# Side-chain edits in a minibinder against a DUF3143 protein

The target is a bacterial DUF3143 domain-containing protein.

Target sequence: MSILPADTPLYNHPLPQIEQWLKDQGCQQDETQRHCWRVQRPDWQAELWLDTEQIVVRYREAGDNQQDIQRSFKYSLSREDIEQAVFSGP

Starting binder sequence: SEYRRIVESVKSPEIRRLLLQFDEIVAIAESEGGSPIEIRLKMDMLAHVAREFLKNPSPENRELLKAHAESFLEYPKLRDFFREFIDYVIRLQ

Predicted starting complex, target first:
């Protein structure tokens, strides 16, 4: 199956396509908790958790006083909306 | 549960019967090394695309349903079952 358009809901993407998309964004899958993904960018780093009801993103030490910032996104959002919201950083 | 509500709206007996075997499919895939959370996510997404296909049986929605079912072929004990399901989906008009 070819890559789905970015403006389609994320749940339309089979999990292998979602996983490939995360790899293309520079994320690495946790070897033990396979629904956990990590990404390191020059200015920030984050964990992404593919939970059954939503994607949970935790930006490490990105807030005031080096606090983590956590955001959640529903799978009904388009891949491009999630991509922009997540990978633009905290 | 949202999964059960989606499954109850499915009119095709074959698709509904597969989706009602949720716990069995998860258990088999887990016994073959699959992550329980990943398998449950796959099942939730399969239910969503199955419902969309039955509401609007377009070629695009058929491909989505087929592709989600194909994500279970990595589990050897589920392979024949999901191949039969995919063959059924391809033939649905």
């Amino acid at each position: 199956m070819s890559i789905l358009p970015a403006d389609t809901p994320l749940y339309n993407h089979p999990l292998p396509q979602i996983e490939q998309w995360l790899k293309d964004q520079g994320c690495q899958q946790d070897e033990t908790q396979r629904h956990c993904w990590r990404v390191q960018r020059p200015d920030w780093q984050a964990e992404l958790w593919l939970d059954t009801e939503q994607i949970v993103v935790r930006y490490r030490e990105a807030g005031d006083n080096q606090q983590d910032i956590q955001r959640s996104f529903k799978y009904s959002l388009s891949r491009e909306d999630i991509e922009q919201a997540v990978f633009s950083g905290p | 549960s949202e999964y059960r509500r989606i499954v109850e709206s499915v009119k095709s007996p074959e698709i509904r019967r597969l989706l009602l075997q949720f716990d069995e499919i998860v258990a088999i895939a887990e016994s073959e090394g699959g992550s329980p959370i990943e398998i449950r996510l796959k099942m939730d997404m399969l239910a969503h695309v199955a419902r969309e296909f039955l509401k609007n049986p377009s070629p695009e929605n058929r491909e989505l349903l087929k592709a989600h079912a194909e994500s279970f072929l990595e589990y050897p004990k589920l392979r024949d079952f999901f191949r039969e399901f995919i063959d059924y989906v391809i033939r649905l008009q």

Structures and outcomes alike are computational, so every verdict rests on a prediction rather than an experiment.

## 1. H68Y

The binder edit H68Y is predicted to destabilize the complex severely. His68, on helix 4, hydrogen-bonds to the backbone of target Tyr11 and Asn12 and rests against Asn12 and Pro14. With tyrosine, the binder cannot be placed reliably. Backbone groups demand precise geometry, which tyrosine probably cannot reproduce.

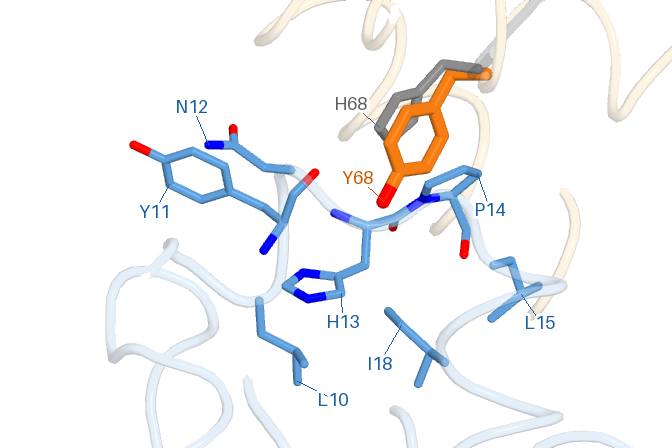
H68Y laid onto the parent pose near target Tyr11, Asn12 and Pro14, with the old side chain gray, the new one orange and target residues blue. Dashes in these pictures mark polar contacts in a single prediction; the discussion ignores those that don't recur across predictions.

## 2. V49N/H68W

V49N/H68W scores far below the parent sequence. Binder Val49, on helix 3, only grazes target Tyr11 and Asn12, whereas His68 bonds to both. The mutant has no dependable binding mode. Losing histidine is a plausible cause, although the polar Asn49 may contribute.

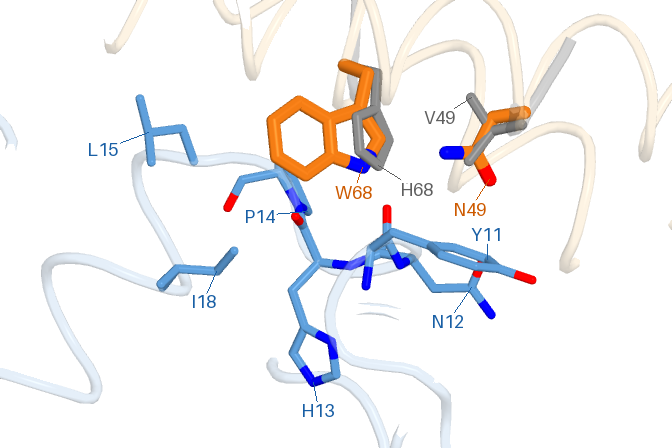
V49N/H68W laid onto the parent pose near target Tyr11, Asn12 and Pro14.

## 3. V49L/A67R

The calculation strongly disfavors V49L/A67R. In the parent, Val49 lies beside target Tyr11 and Asn12, and Ala67 on helix 4 touches target Met1. Both replacements are larger and might crowd the interface, but the mutant's placement is too uncertain to tell.

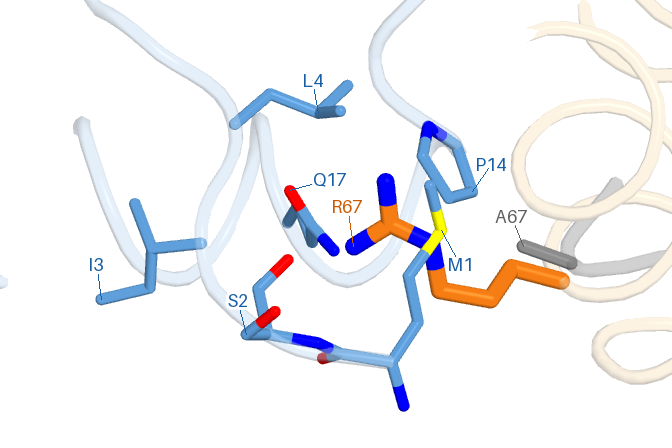
A67R laid onto the parent pose near target Met1, Leu4 and Pro14.

## 4. E63W/H68Y

E63W/H68Y is predicted to be highly deleterious. Binder Glu63 on helix 4 originally just brushes target Met1, and the mutant yields no trustworthy complex. Since H68Y does this alone, little can be learned about Trp63.

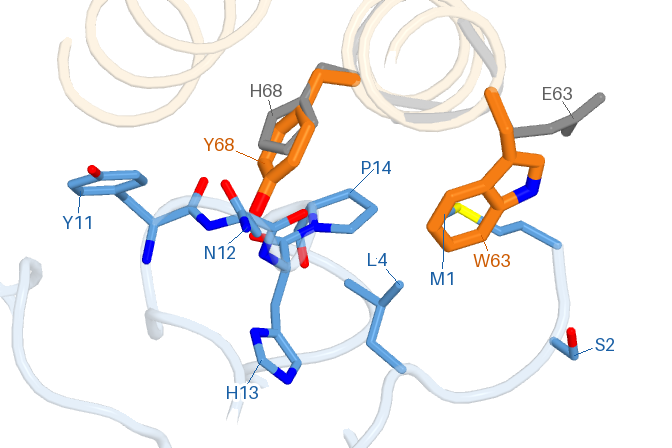
E63W/H68Y laid onto the parent pose near target Met1, Tyr11 and Asn12.

## 5. S35M/I37A

S35M/I37A is expected to reduce affinity sharply. The binder's loop residue Ser35 leans on target Arg34, and Ile37 of helix 3 on target His35. Neither replacement keeps a steady contact, and binder Glu38 loses its packing against target Leu15 and Arg34 and its hydrogen bond to Gln29. Alanine may be too small to seat this end of the helix, though the edits are not separated.

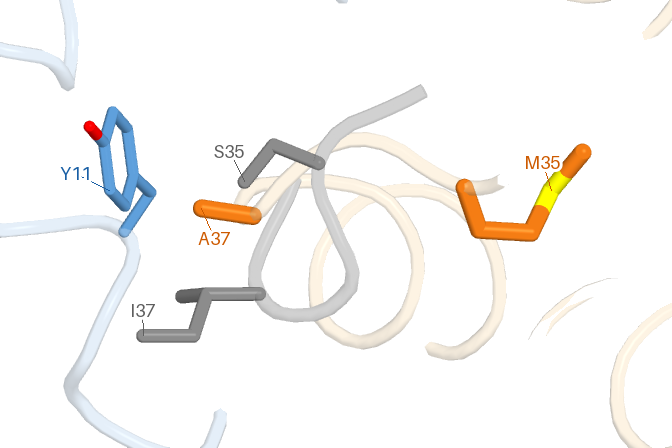
S35M/I37A with target Tyr11, the parent binder laid onto the mutant's pose.

## 6. K42E/H68Y

K42E/H68Y is heavily disfavored by the calculation. Lys42, on the binder's helix 3, normally lies against target Leu15, but this mutant has no reliable orientation. Any effect of the charge reversal is masked by H68Y.

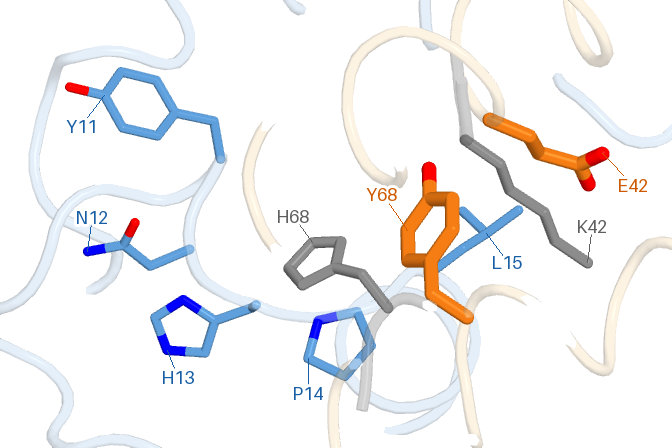
K42E/H68Y with target Tyr11, Asn12 and Leu15.

## 7. S71Q

S71Q is predicted to stabilize the complex, and this mutant becomes the parent sequence. Ser71 on helix 4 touches target Pro16, whereas glutamine lies against target Pro14 and hydrogen-bonds to the Leu15 backbone. Binder Val49 also settles onto target Tyr11. The longer side chain probably helps by carrying a polar group within reach of the backbone.

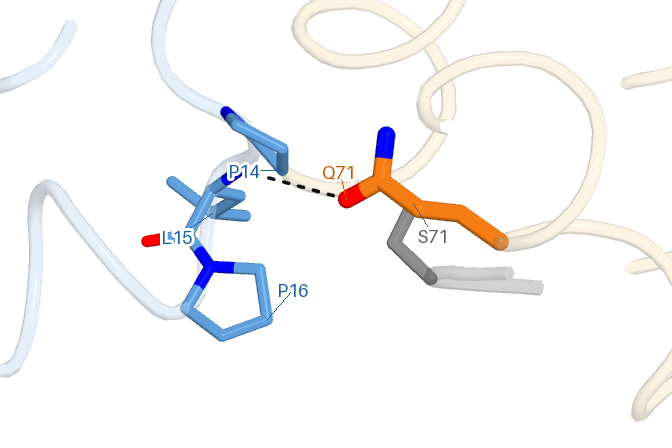
S71Q with target Pro14, Leu15 and Pro16.

## 8. E2Y

E2Y scores far below the new parent sequence. Glu2 on helix 1 sits near target Glu53, so removing its charge might seem helpful. Yet tyrosine scarcely reaches Glu53, while binder Glu38 loses its salt bridge to target Arg34 and Val49 its packing on target Tyr11. The local contacts do not explain so large an effect.

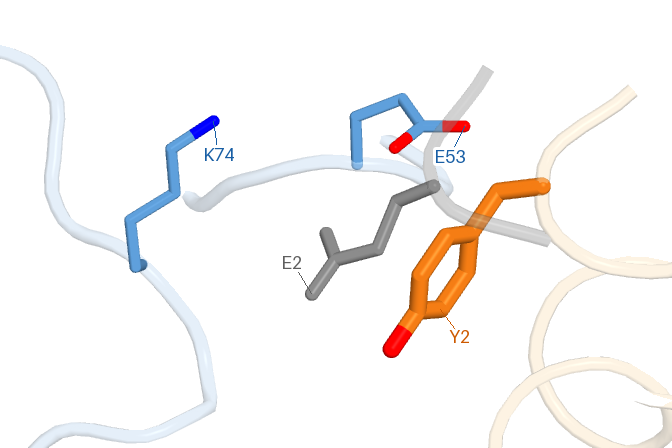
E2Y with target Glu53 and Lys74.

## 9. S1K/L64Y

S1K/L64Y is predicted to be deleterious. Binder residue 1 only skims target Glu53 in either form. On helix 4, Leu64 meets target Met1, Leu4 and Asn12, and tyrosine keeps only the last two. Binder Met45 trades target Leu15 for Tyr75, while Leu41 and His68 gain contacts. The bulky ring may shift the fit unfavorably, but it is not tested alone.

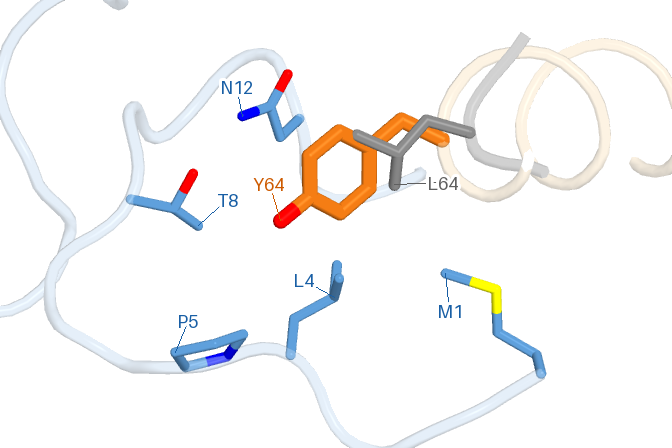
L64Y with target Met1, Leu4 and Asn12.

## 10. H68L

A large loss of affinity is expected from H68L. The binder no longer has a credible position on the target. Leucine is close to histidine in size, but its side chain cannot hydrogen-bond to the backbone of target Tyr11 and Asn12. Together with H68Y, this suggests that the site needs well-placed polar atoms.

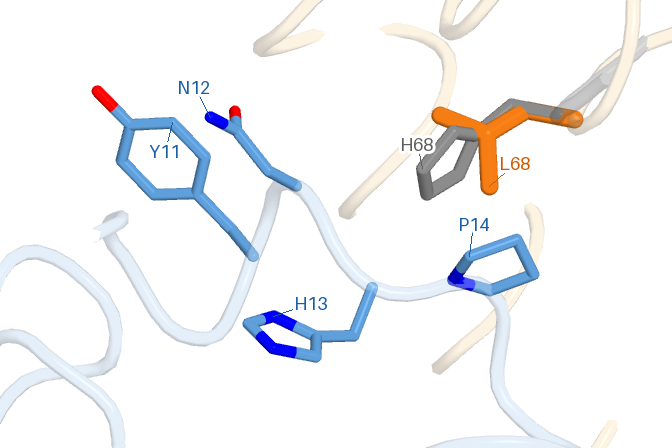
H68L laid onto the parent pose near target Tyr11, Asn12 and Pro14.

## 11. L41Q/L64E

L41Q/L64E is predicted to destabilize the complex greatly. Binder Leu41 on helix 3 covers target Tyr75, and Leu64 meets target Met1, Leu4 and Asn12. With both made polar, no convincing complex emerges, suggesting that at least one must stay hydrophobic.

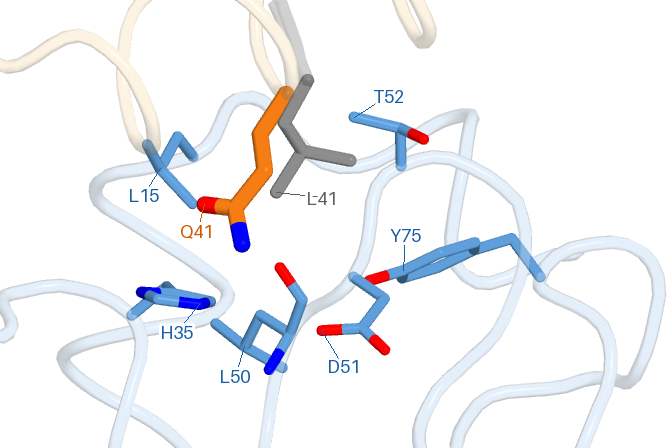
L41Q laid onto the parent pose near target Leu15, Thr52 and Tyr75.

## 12. E52D/I90E

E52D/I90E scores far above the parent sequence, and both edits are carried forward. Glu52 on helix 3 hardly meets target Tyr11, whereas the shorter aspartate rests against it and forms a hydrogen bond. Binder position 90, on helix 5, makes no lasting target contact in either form. Elsewhere, packing on target Met1 and Arg34 is lost, and binder Asp44 comes near target Glu53. With the edits paired, the gain cannot be assigned to either one, or to the new bond.

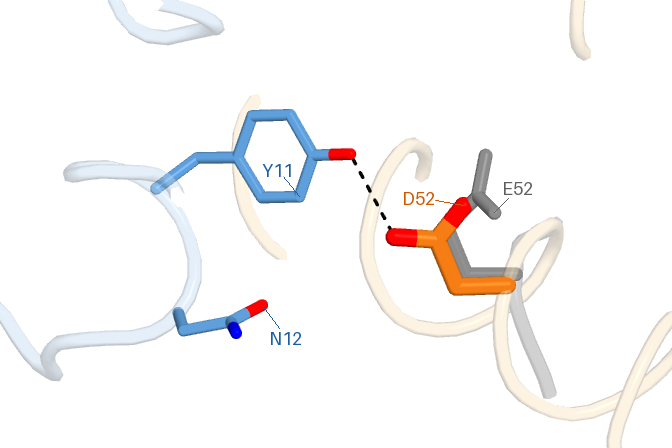
E52D with target Tyr11 and Asn12.

## 13. H48Q/R51V

The calculation disfavors H48Q/R51V. Both positions lie on helix 3 beside target Tyr11. Gln48 preserves histidine's packing there, while Val51 gives up arginine's marginal contact. The original pair may enclose the tyrosine better, but these small changes offer only a weak explanation.

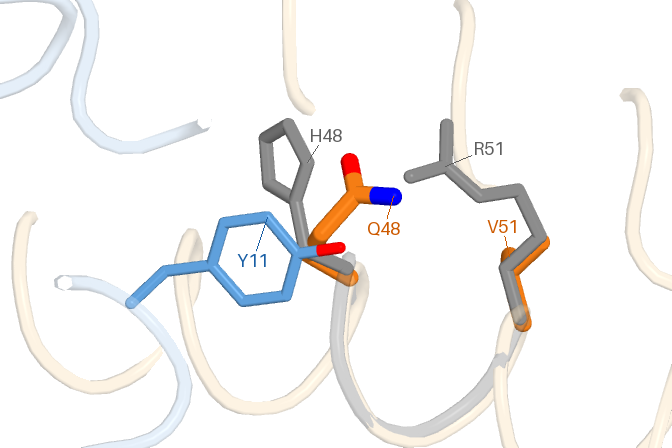
H48Q/R51V with target Tyr11.

## 14. E38Q/D44F

E38Q/D44F is expected to enhance affinity, and both edits join the parent sequence. On helix 3, Glu38 lies near target Glu19 and Asp44 near target Glu53. Gln38 now hydrogen-bonds to Glu19 and to the backbone of target Arg34, while Phe44 spreads across target Thr52, Glu53 and Tyr75. The backbones of binder Glu2 and Tyr3 also bond to Glu53. Relief of charge repulsion plausibly helps, though each edit's share is unknown.

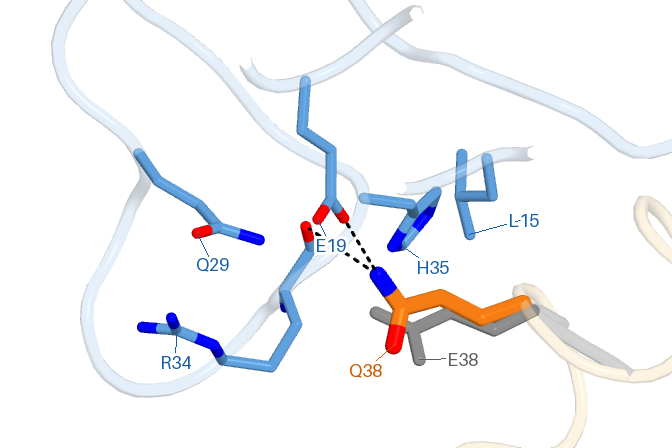
E38Q with target Leu15, Glu19 and Arg34.

## 15. R40N

R40N is predicted to be neutral and is not retained. Both side chains reach target Thr52 from helix 3, so arginine's length and charge appear dispensable here.

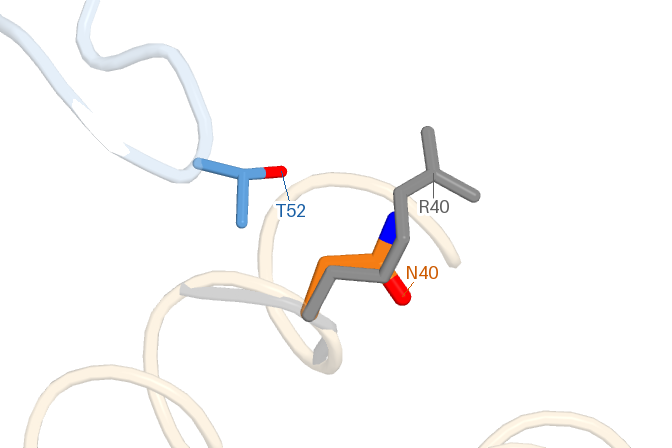
R40N with target Thr52.

## 16. L41F/K42E

L41F/K42E scores below the parent sequence. Binder Leu41 contacts target Thr52 and Tyr75, whereas phenylalanine reaches Leu15, Ile18, Leu50 and Tyr75. However, binder Met45 loses target Leu15 and Ile18, and Gln38 loses its bond to target Arg34. Glu42 still touches Leu15. The ring may displace useful neighbors, or the added negative charge may suit this surface poorly.

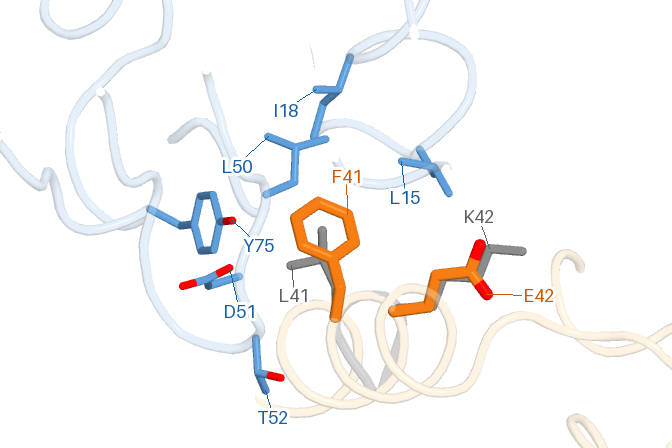
L41F/K42E with target Leu15, Ile18, Leu50 and Tyr75.

## 17. I37Y

I37Y leaves predicted affinity about unchanged, and the parent sequence stands. Tyrosine lies on target His35 as isoleucine does, although binder Leu41 loses touch with target Thr52. There seems to be room for a ring but no reward for it.

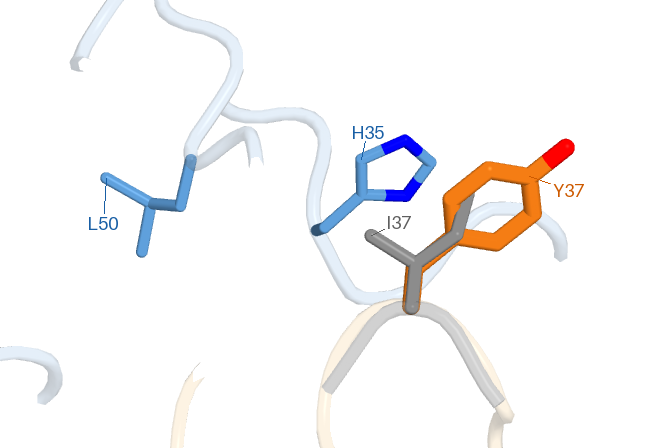
I37Y with target His35 and Leu50.

## 18. I37V/D52G

I37V/D52G scores about level with the parent sequence and is not adopted. Val37 still meets target His35. Gly52 no longer engages target Tyr11, which also loses packing from binder Val49 and hydrogen bonds from Arg51 and His68. The contacts do not explain this tolerance, which cautions against crediting the gain in mutant 12 to the Asp52 bond.

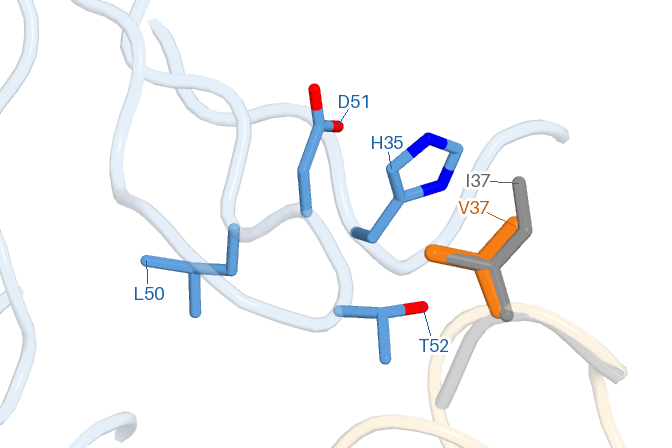
I37V with target His35, Leu50 and Thr52.

## What the target asks of a binder

The best design carries E38Q/D44F/E52D/S71Q/I90E. It scores far above the start and has a confidently predicted interface.

Final binder sequence: SEYRRIVESVKSPEIRRLLLQFDEIVAIAESEGGSPIQIRLKMFMLAHVARDFLKNPSPENRELLKAHAEQFLEYPKLRDFFREFIDYVERLQ

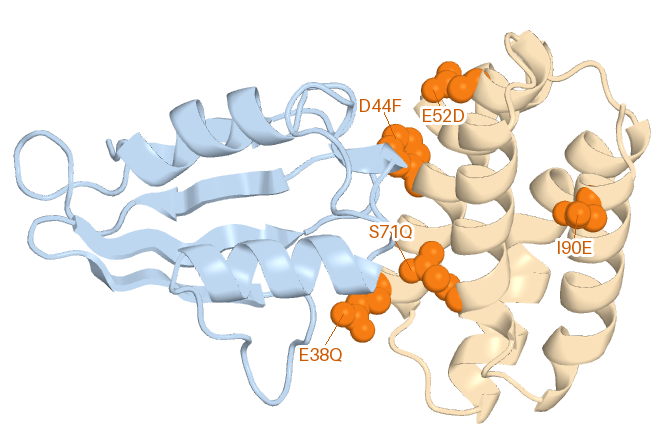
The final complex, with the target pale blue, the binder pale orange and side chains that differ from the start as orange spheres.

On binder helix 4, the predictions favor polar groups that reach the target backbone: His68 for Tyr11 and Asn12, and Gln71 for Leu15. They also favor keeping binder Leu64 against target Leu4.

On helix 3, the preferred design sets hydrophobic Leu41, Phe44 and Met45 against the target surface formed by Tyr11, Leu15, Ile18, Thr52 and Tyr75, with neutral Gln38 facing target Glu19. Binder His48, Val49, Arg51 and Asp52 surround target Tyr11, although Asp52 appears replaceable. Binder position 37 accepts isoleucine, valine or tyrosine, and position 40 arginine or asparagine.

The predictions argue most directly against replacing binder His68 or putting tyrosine at position 2. Paired edits suggest, less certainly, avoiding acids opposite target Glu19 and Glu53, alanine at binder position 37, and polar or aromatic replacements for binder Leu41 and Leu64.